Engineer: The target is a bacterial helix-turn-helix transcriptional regulator: MVEKNPDLCDAFSPSELDFAAMRAKTAEVDGLAEVFKVLGDETRTKILYLLAHQPLCVCDLATILEMTLPAISHHLRLLKAMRLVKYVREGKMVYYSLDDDHIMNLIREAQEHLAEEA

The starting design is an antibody Fv, numbered sequentially along each chain: VH: QVQLQQSGPRLVRPSQTLSLTCAISGDSIKSSSVFWSWIRQSPSRGLEWLGRTFFNFQWWNDYAVSVKSRITVNPDTSRNQFTLQLNSVTPEDTALYYCARLSRLEEDSVVVFDYWGQGTLVTVSS VL: QSALTQPASVSGSPGQSITISCTGTSSDPGDDDLVSWYQQHPDKAPKVLLYEDTKRASGVSSRFSGSKSGNTASLTISGLQAEDQADYHCSSFIRGVGNVFGGGTKLTVL

Here is the predicted structure of the unmutated complex.
């Protein structure tokens, strides 16, 4: 009738590993998921990729990505809150750039992974 | 405290290259959101921005159109300094040359030239 | 617009107020180009006085004030003092051009 699920244990029988020590290790990645949530958007990934090539103003990003200024500004605020982008004001223009090169390394690793699956 | 110290020859012959150095103390040439600039001053043209270098994952340059074909601004991270090279000079390039830092004075403010070198009067003459 | 126009010179007596204008050549109505002002004493590098039209840099006396109307920015020095005798430069950033300076104004204190 119904087959057992082969990806689950047949019984609950945990090991004798030091679970308290392992649980404490999970605190080392507290907050990390928020970075991945920010990256889990096509528009934000494209913004970061463009800024890895050169600093761009908000108007340039809106034009390249065919979006409105409010829509681009919304994404830029999220990226800035995670310290992934920064800006400089020159006169009335606001130029964005990457805040940290670590995010570019993450993007490159993901690109390499996708190319392997193709 | 940030200080900019200039050095370089004060006399250059026509058709040669004008070369100046700006040494930075109290800040890093790779500082975030900071631009390292060259500006010159003459009686006939006043203050004239020439160009800049800055770091954002790699080194970038912006040059004024009037000198773009002749200018190079190079960073030197190991010495924490940057240089101006202006090729094929004429007497029209005689001026007082400044290096300057373009940075914000407070969070989210527009950038301004907040620190200047002492100036180097360069005469282009045979 | 590629140029900022300042008067070549202005003068005033101690205790008076003087105003130095800085006019852009842009025809754009309601333009919000931000202007900075620099003071330069003889044989010295310029020093920033004002930024974003009206804000004073740290340590700058409240006798220095800025305003802007249309495409003209103004620097006003009240209670004029002998030490105010200097050159004054306005500056703005123009996209595609870079940083642009006015021709400078020599202030003479009589």
């Amino acid at each position: 009738m119904v087959e057992k699920n082969p990806d689950l244990c047949d019984a609950f029988s945990p090991s004798e590993l030091d679970f308290a020590a392992m649980r404490a290790k999970t605190a080392e990645v507290d907050g990390l998921a928020e970075v991945f949530k920010v990256l889990g958007d096509e528009t934000r990934t494209k913004i970061l990729y463009l800024l890895a090539h050169q600093p761009l103003c908000v108007c340039d990003l809106a034009t390249i990505l065919e979006m409105t200024l409010p829509a681009i500004s919304h994404h830029l605020r999220l990226l800035k809150a995670m310290r992934l982008v920064k800006y400089v004001r020159e006169g009335k223009m606001v130029y964005y750039s990457l805040d940290d090169d670590h995010i570019m390394n993450l993007i490159r690793e993901a690109q390499e992974h996708l190319a392997e699956e193709a | 405290q940030v200080q900019l110290q200039q050095s370089g020859p004060r006399l250059v012959r026509p058709s040669q290259t004008l070369s100046l150095t700006c040494a930075i103390s109290g800040d890093s040439i790779k500082s975030s959101s900071v631009f390292w600039s060259w500006i010159r001053q003459s009686p006939s043209r006043g203050l004239e921005w020439l160009g800049r270098t800055f770091f954002n994952f790699q080194w970038w340059n912006d040059y004024a159109v009037s000198v773009k074909s002749r200018i190079t601004v190079n960073p030197d991270t190991s010495r924490n300094q940057f240089t101006l090279q202006l090729n094929s000079v004429t007497p029209e390039d005689t001026a007082l040359y400044y290096c300057a830092r373009l940075s914000r004075l407070e969070e989210d403010s527009v950038v301004v030239f907040d620190y200047w070198g002492q100036g180097t009067l360069v005469t282009v003459s045979s | 617009q590629s140029a900022l126009t300042q008067p070549a010179s202005v003068s005033g007596s101690p205790g008076q107020s003087i105003t130095i204008s800085c006019t852009g050549t842009s025809s754009d109505p309601g333009d919000d180009d931000l202007v900075s002002w620099y003071q330069q004493h003889p044989d010295k590098a310029p020093k920033v006085l004002l930024y974003e039209d009206t804000k004073r840099a740290s340590g700058v006396s409240s006798r220095f004030s800025g305003s802007k109307s249309g495409n003209t920015a103004s620097l006003t020095i009240s209670g004029l003092q002998a030490e105010d005798q200097a050159d004054y430069h306005c500056s703005s950033f123009i996209r595609g051009v870079g940083n642009v300076f006015g021709g400078g104004t020599k202030l003479t204190v009589l």

How does it sit?

Analyst: All structures and binding effects here come from computation, not measurement. The Fv lies across a target strand, where VH D108 and V111 make backbone hydrogen bonds with target R89. Salt bridges join VH R52 to target E90, VL E52 to target R89, and VL R95 to target D60 on a helix. VH F57 rests on target D101, and VH W60 on target Q54 and P55. This is our template, meaning the best design so far.

Engineer: What happens with VL F93R?

Analyst: VL F93, in CDR-L3, lies against target E90. The replacement ranks lower, and no reliable pose emerges. Arginine could in principle pair with glutamate, but the ring's packing seems more useful here.

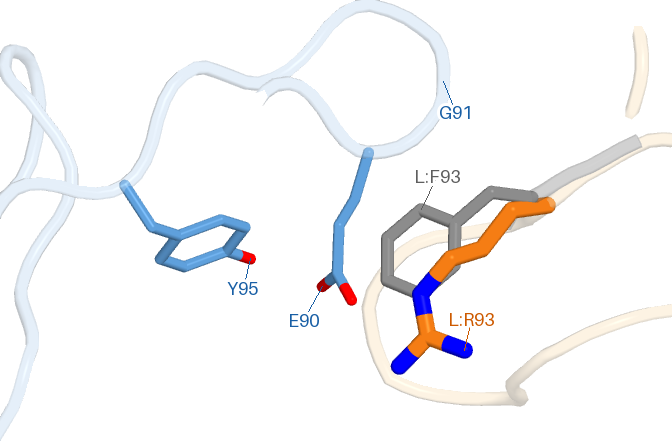
VL F93R, with the old side chain in gray, the new one in orange, and target E90, G91 and Y95 in blue. These views use one predicted model apiece and draw its polar contacts as dashes; some don't hold up in repeat predictions, and the text doesn't count them.

Engineer: And VL R95Y, in the same loop?

Analyst: VL R95 pairs with target D60 and leans on target M93. The variant is a poorer predicted binder. Its placement is uncertain, but tyrosine has no positive charge to offer the aspartate, which may explain the loss.

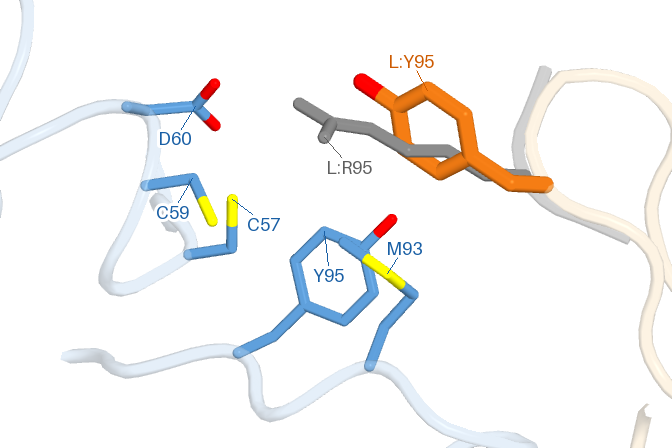
VL R95Y beside target C57, C59, D60, M93 and Y95.

Engineer: What about VH S109I + VL F93M?

Analyst: VH S109, in CDR-H3, only grazes target R89, while VL F93 contacts target E90. This pair comes out behind in the prediction, so the template stays. There is no dependable pose, and either the bulkier isoleucine or the missing ring could be responsible.

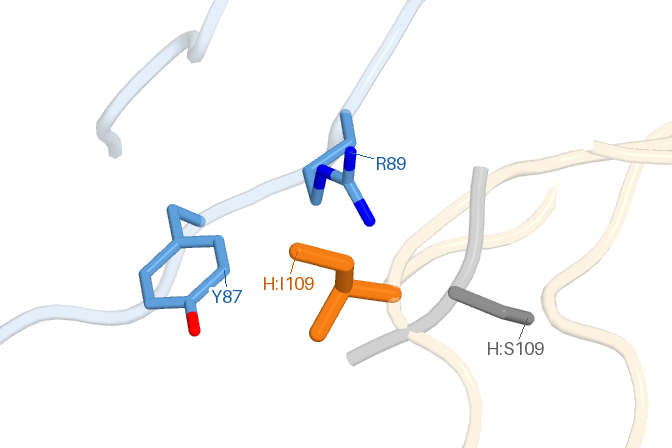
VH S109I, laid onto the template's pose, near target Y87 and R89.

Engineer: How does VH F57L fare?

Analyst: VH F57, in CDR-H2, touches target D101. Leucine ranks higher and enters the template. It keeps that contact and also meets target L98, D100 and M104. The smaller, branched side chain probably fits this partly hydrophobic patch more closely than a flat ring does.

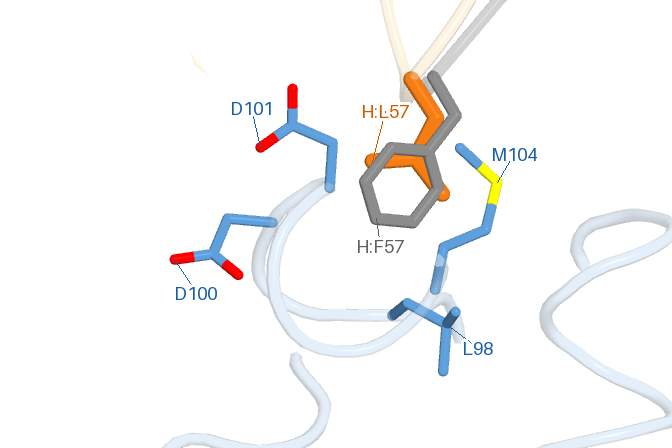
VH F57L among target L98, D100, D101 and M104.

Engineer: The next step is VH R52W + VL D33Q. What does it do?

Analyst: VH R52, in CDR-H2, forms the salt bridge to target E90, and VL D33, in CDR-L1, brushes target K92. The variant ranks far lower and cannot be placed with confidence. Both replacements remove a charge near an opposite one. Losing the arginine is my main suspect, though this step does not separate them.

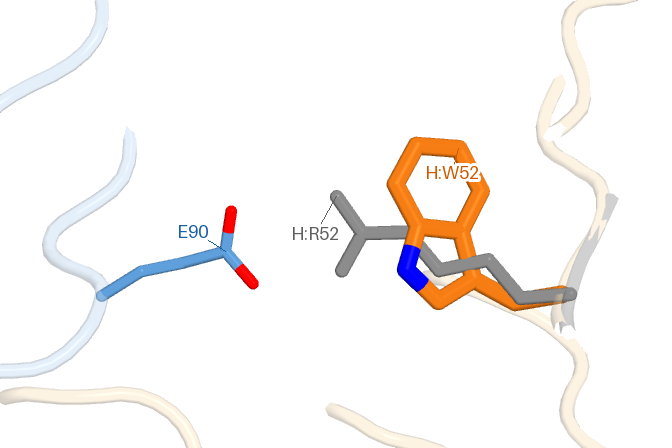
VH R52W, overlaid on the template's pose, with target E90.

Engineer: And VL N99Y?

Analyst: VL N99, in CDR-L3, has no consistent contact with the target. Tyrosine makes a better predicted binder and joins VH L57 in the template. It lies against target E90 and hydrogen-bonds to it. The longer side chain apparently spans a gap that asparagine cannot, giving the glutamate another partner.

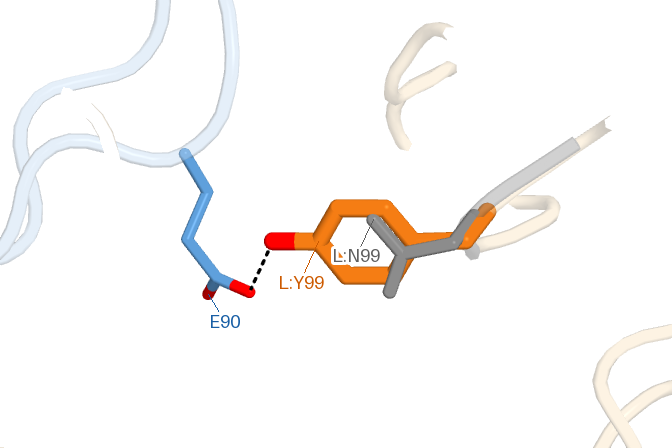
VL N99Y next to target E90.

Engineer: What comes of VH S33F + VH N56Y?

Analyst: VH S33, in CDR-H1, skims target K86, Y87 and V88, and VH N56, in CDR-H2, hydrogen-bonds to target S97. The prediction puts this variant far behind the template.

Yet VH F33 settles against those same strand residues, while VH Y56 contacts target Q54, P55, S97 and L98 and hydrogen-bonds to the backbone of target L51 and L98. VL F93 and R95 also gain contacts. Meanwhile VH L57 leaves target L98 and D100 and picks up target A52. The added rings may displace the leucine, but the contacts do not readily explain so large a drop. Touching more of the target is no guarantee of a better rank.

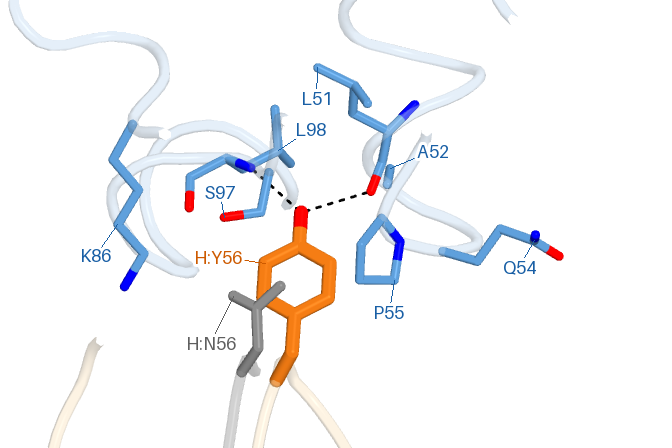
VH N56Y with target L51, A52, Q54, P55, K86, S97 and L98.

Engineer: How about VH S109I + VL F93Y?

Analyst: VH S109 still only just reaches target R89, and in this template VL F93 sits against target E90, M93 and Y95. The result is a much poorer predicted binder, with no trustworthy pose. VH S109I is now common to two losing pairs, which suggests that it crowds CDR-H3, but neither pair isolates it.

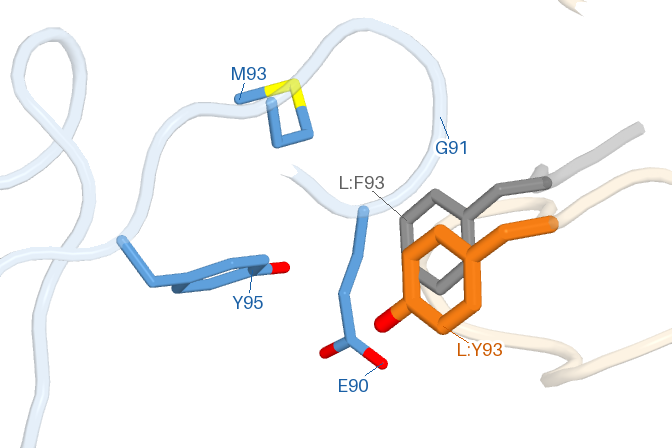
VL F93Y near target E90, G91, M93 and Y95.

Engineer: And VL F93L alone?

Analyst: That replaces the same ring, with its contacts to target E90, M93 and Y95. It ranks lower. Of those partners, leucine keeps only E90, and VL R95 loses both target D60 and M93. CDR-L1 contacts shift too: VL L34 lets go of target K92, while VL D33 gains target G91 and K92. I infer that the ring both covers this surface and helps position the nearby arginine.

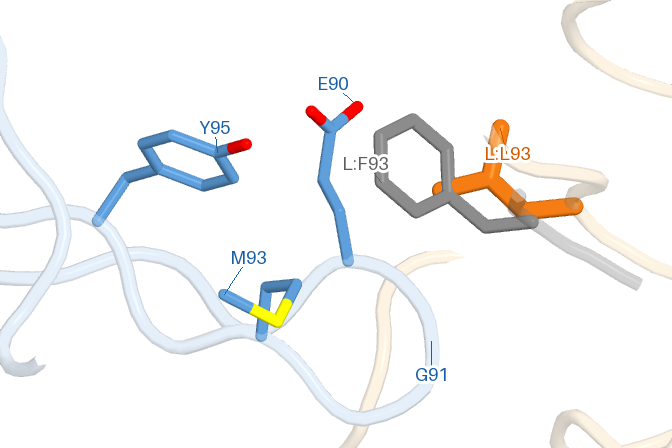
VL F93L with target E90, G91, M93 and Y95.

Engineer: Where does VH R104V + VL R95M land?

Analyst: VH R104, in CDR-H3, hydrogen-bonds to the backbone of target Y87, and VL R95 engages target D60 and M93. The pair comes out far behind in the prediction. The pose is unresolved, but neither new side chain can reproduce arginine's charge or donate its hydrogen bonds, so both may contribute.

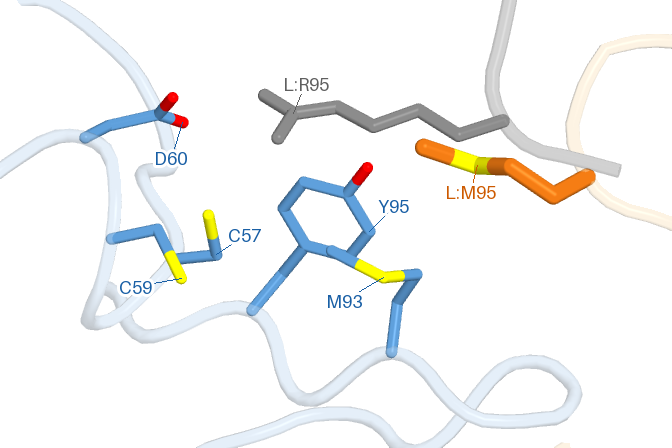
VL R95M beside target C57, C59, D60, M93 and Y95.

Engineer: What about VH L102N + VL E52W?

Analyst: VH L102, in CDR-H3, makes glancing contact with target E90, while VL E52, in CDR-L2, pairs with target R89. This design ranks far below the template and has no convincing pose. Tryptophan cannot keep the salt bridge, a plausible cause, although a polar asparagine might also unsettle CDR-H3.

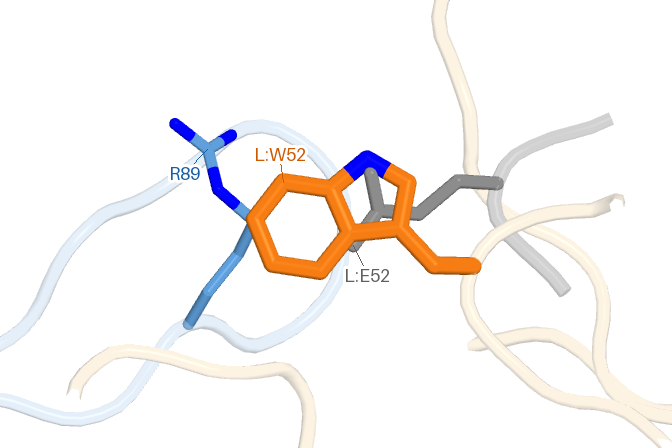
VL E52W next to target R89.

Engineer: And VH D108Y + VH V111Q?

Analyst: Both CDR-H3 residues make backbone hydrogen bonds with target R89. VH D108 also hydrogen-bonds to target Y87, and VH V111 nestles against target V88 and E90. The variant is a far poorer predicted binder, so the template is unchanged. Its contacts cannot be read reliably. Backbone bonds need close approach, which either larger side chain might prevent.

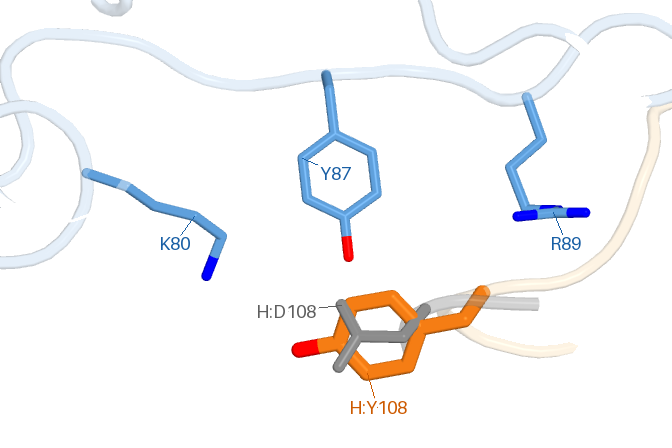
VH D108Y near target K80, Y87 and R89.

Engineer: What does VL L34I + VL F93Y do?

Analyst: VL L34, in CDR-L1, rests on the target loop at G91 and K92, and VL F93 on target E90, M93 and Y95. Together the replacements come out ahead in the prediction, and both enter the template. Each keeps its partners, and VL Y93 adds a hydrogen bond to target Y95, while VH V110 loses touch with target G91.

Keeping the ring while adding a hydroxyl may help, but so may isoleucine's shape, and neither can take the credit alone. Since tyrosine is tolerated here, VH S109I looks more suspect in its earlier pairing with VL F93Y.

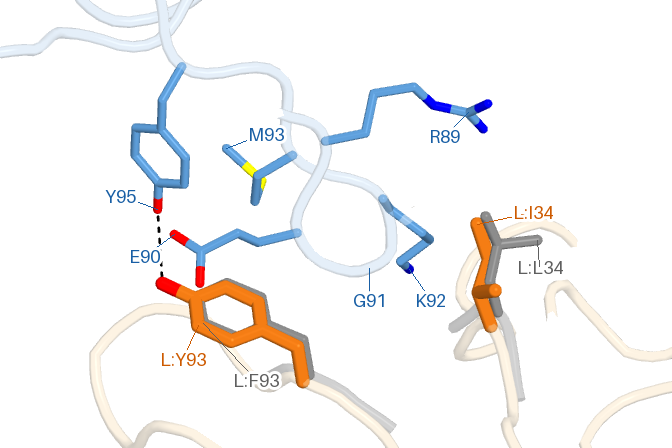
VL L34I + VL F93Y with target R89, E90, G91, K92, M93 and Y95.

Engineer: How does VH R52H compare?

Analyst: VH R52 still holds its salt bridge to target E90. With histidine the design ranks far lower, and the template keeps arginine. Histidine scarcely reaches the glutamate. VH R104 also loses its bond to the backbone of target Y87, and VH V110 trades target E90 for G91. Being shorter and mostly neutral, histidine probably lacks both the reach and the charge this position needs.

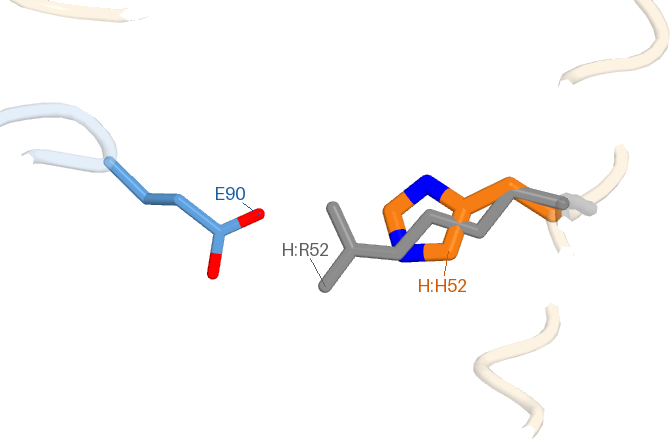
VH R52H beside target E90.

Engineer: Which design is best overall?

Analyst: The one carrying VH F57L + VL L34I + VL F93Y + VL N99Y. It ranks far higher than the start, and its predicted interface is moderately confident. Its sequence is: VH: QVQLQQSGPRLVRPSQTLSLTCAISGDSIKSSSVFWSWIRQSPSRGLEWLGRTFFNLQWWNDYAVSVKSRITVNPDTSRNQFTLQLNSVTPEDTALYYCARLSRLEEDSVVVFDYWGQGTLVTVSS VL: QSALTQPASVSGSPGQSITISCTGTSSDPGDDDIVSWYQQHPDKAPKVLLYEDTKRASGVSSRFSGSKSGNTASLTISGLQAEDQADYHCSSYIRGVGYVFGGGTKLTVL

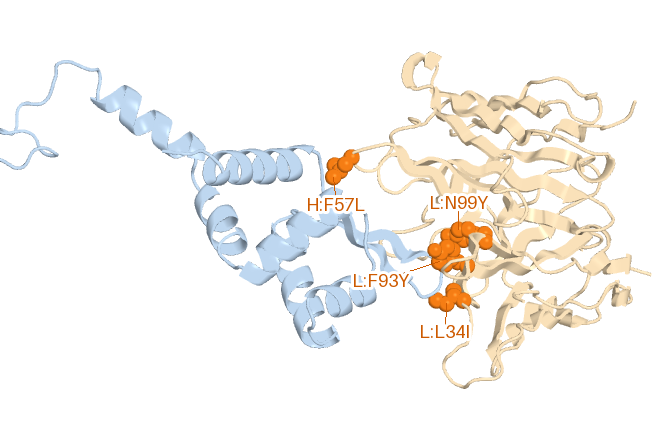
The whole final complex, with the target in pale blue, the binder in pale orange, and side chains that differ from the start as orange spheres.

Engineer: So what does this target want from a binder?

Analyst: The predictions favor a close fit along the target strand from K86 to E90, with charged partners around it. Target E90 is central, met by a long, positive arginine at VH 52 and a hydrogen-bonding tyrosine at VL 99. Arginine is also preferred at VL 95, facing target D60. VL E52 and VH R104, D108 and V111 look worth keeping, though that evidence comes from paired replacements.

For packing, the predictions favor leucine over phenylalanine at VH 57 and an aromatic ring at VL 93, with the best result from tyrosine there alongside isoleucine at VL 34. They argue against breaking the salt bridges or putting arginine or leucine at VL 93. Less certainly, they also disfavor methionine there, isoleucine at VH 109, and adding rings at VH 33 and 56 together, even though those rings make new contacts.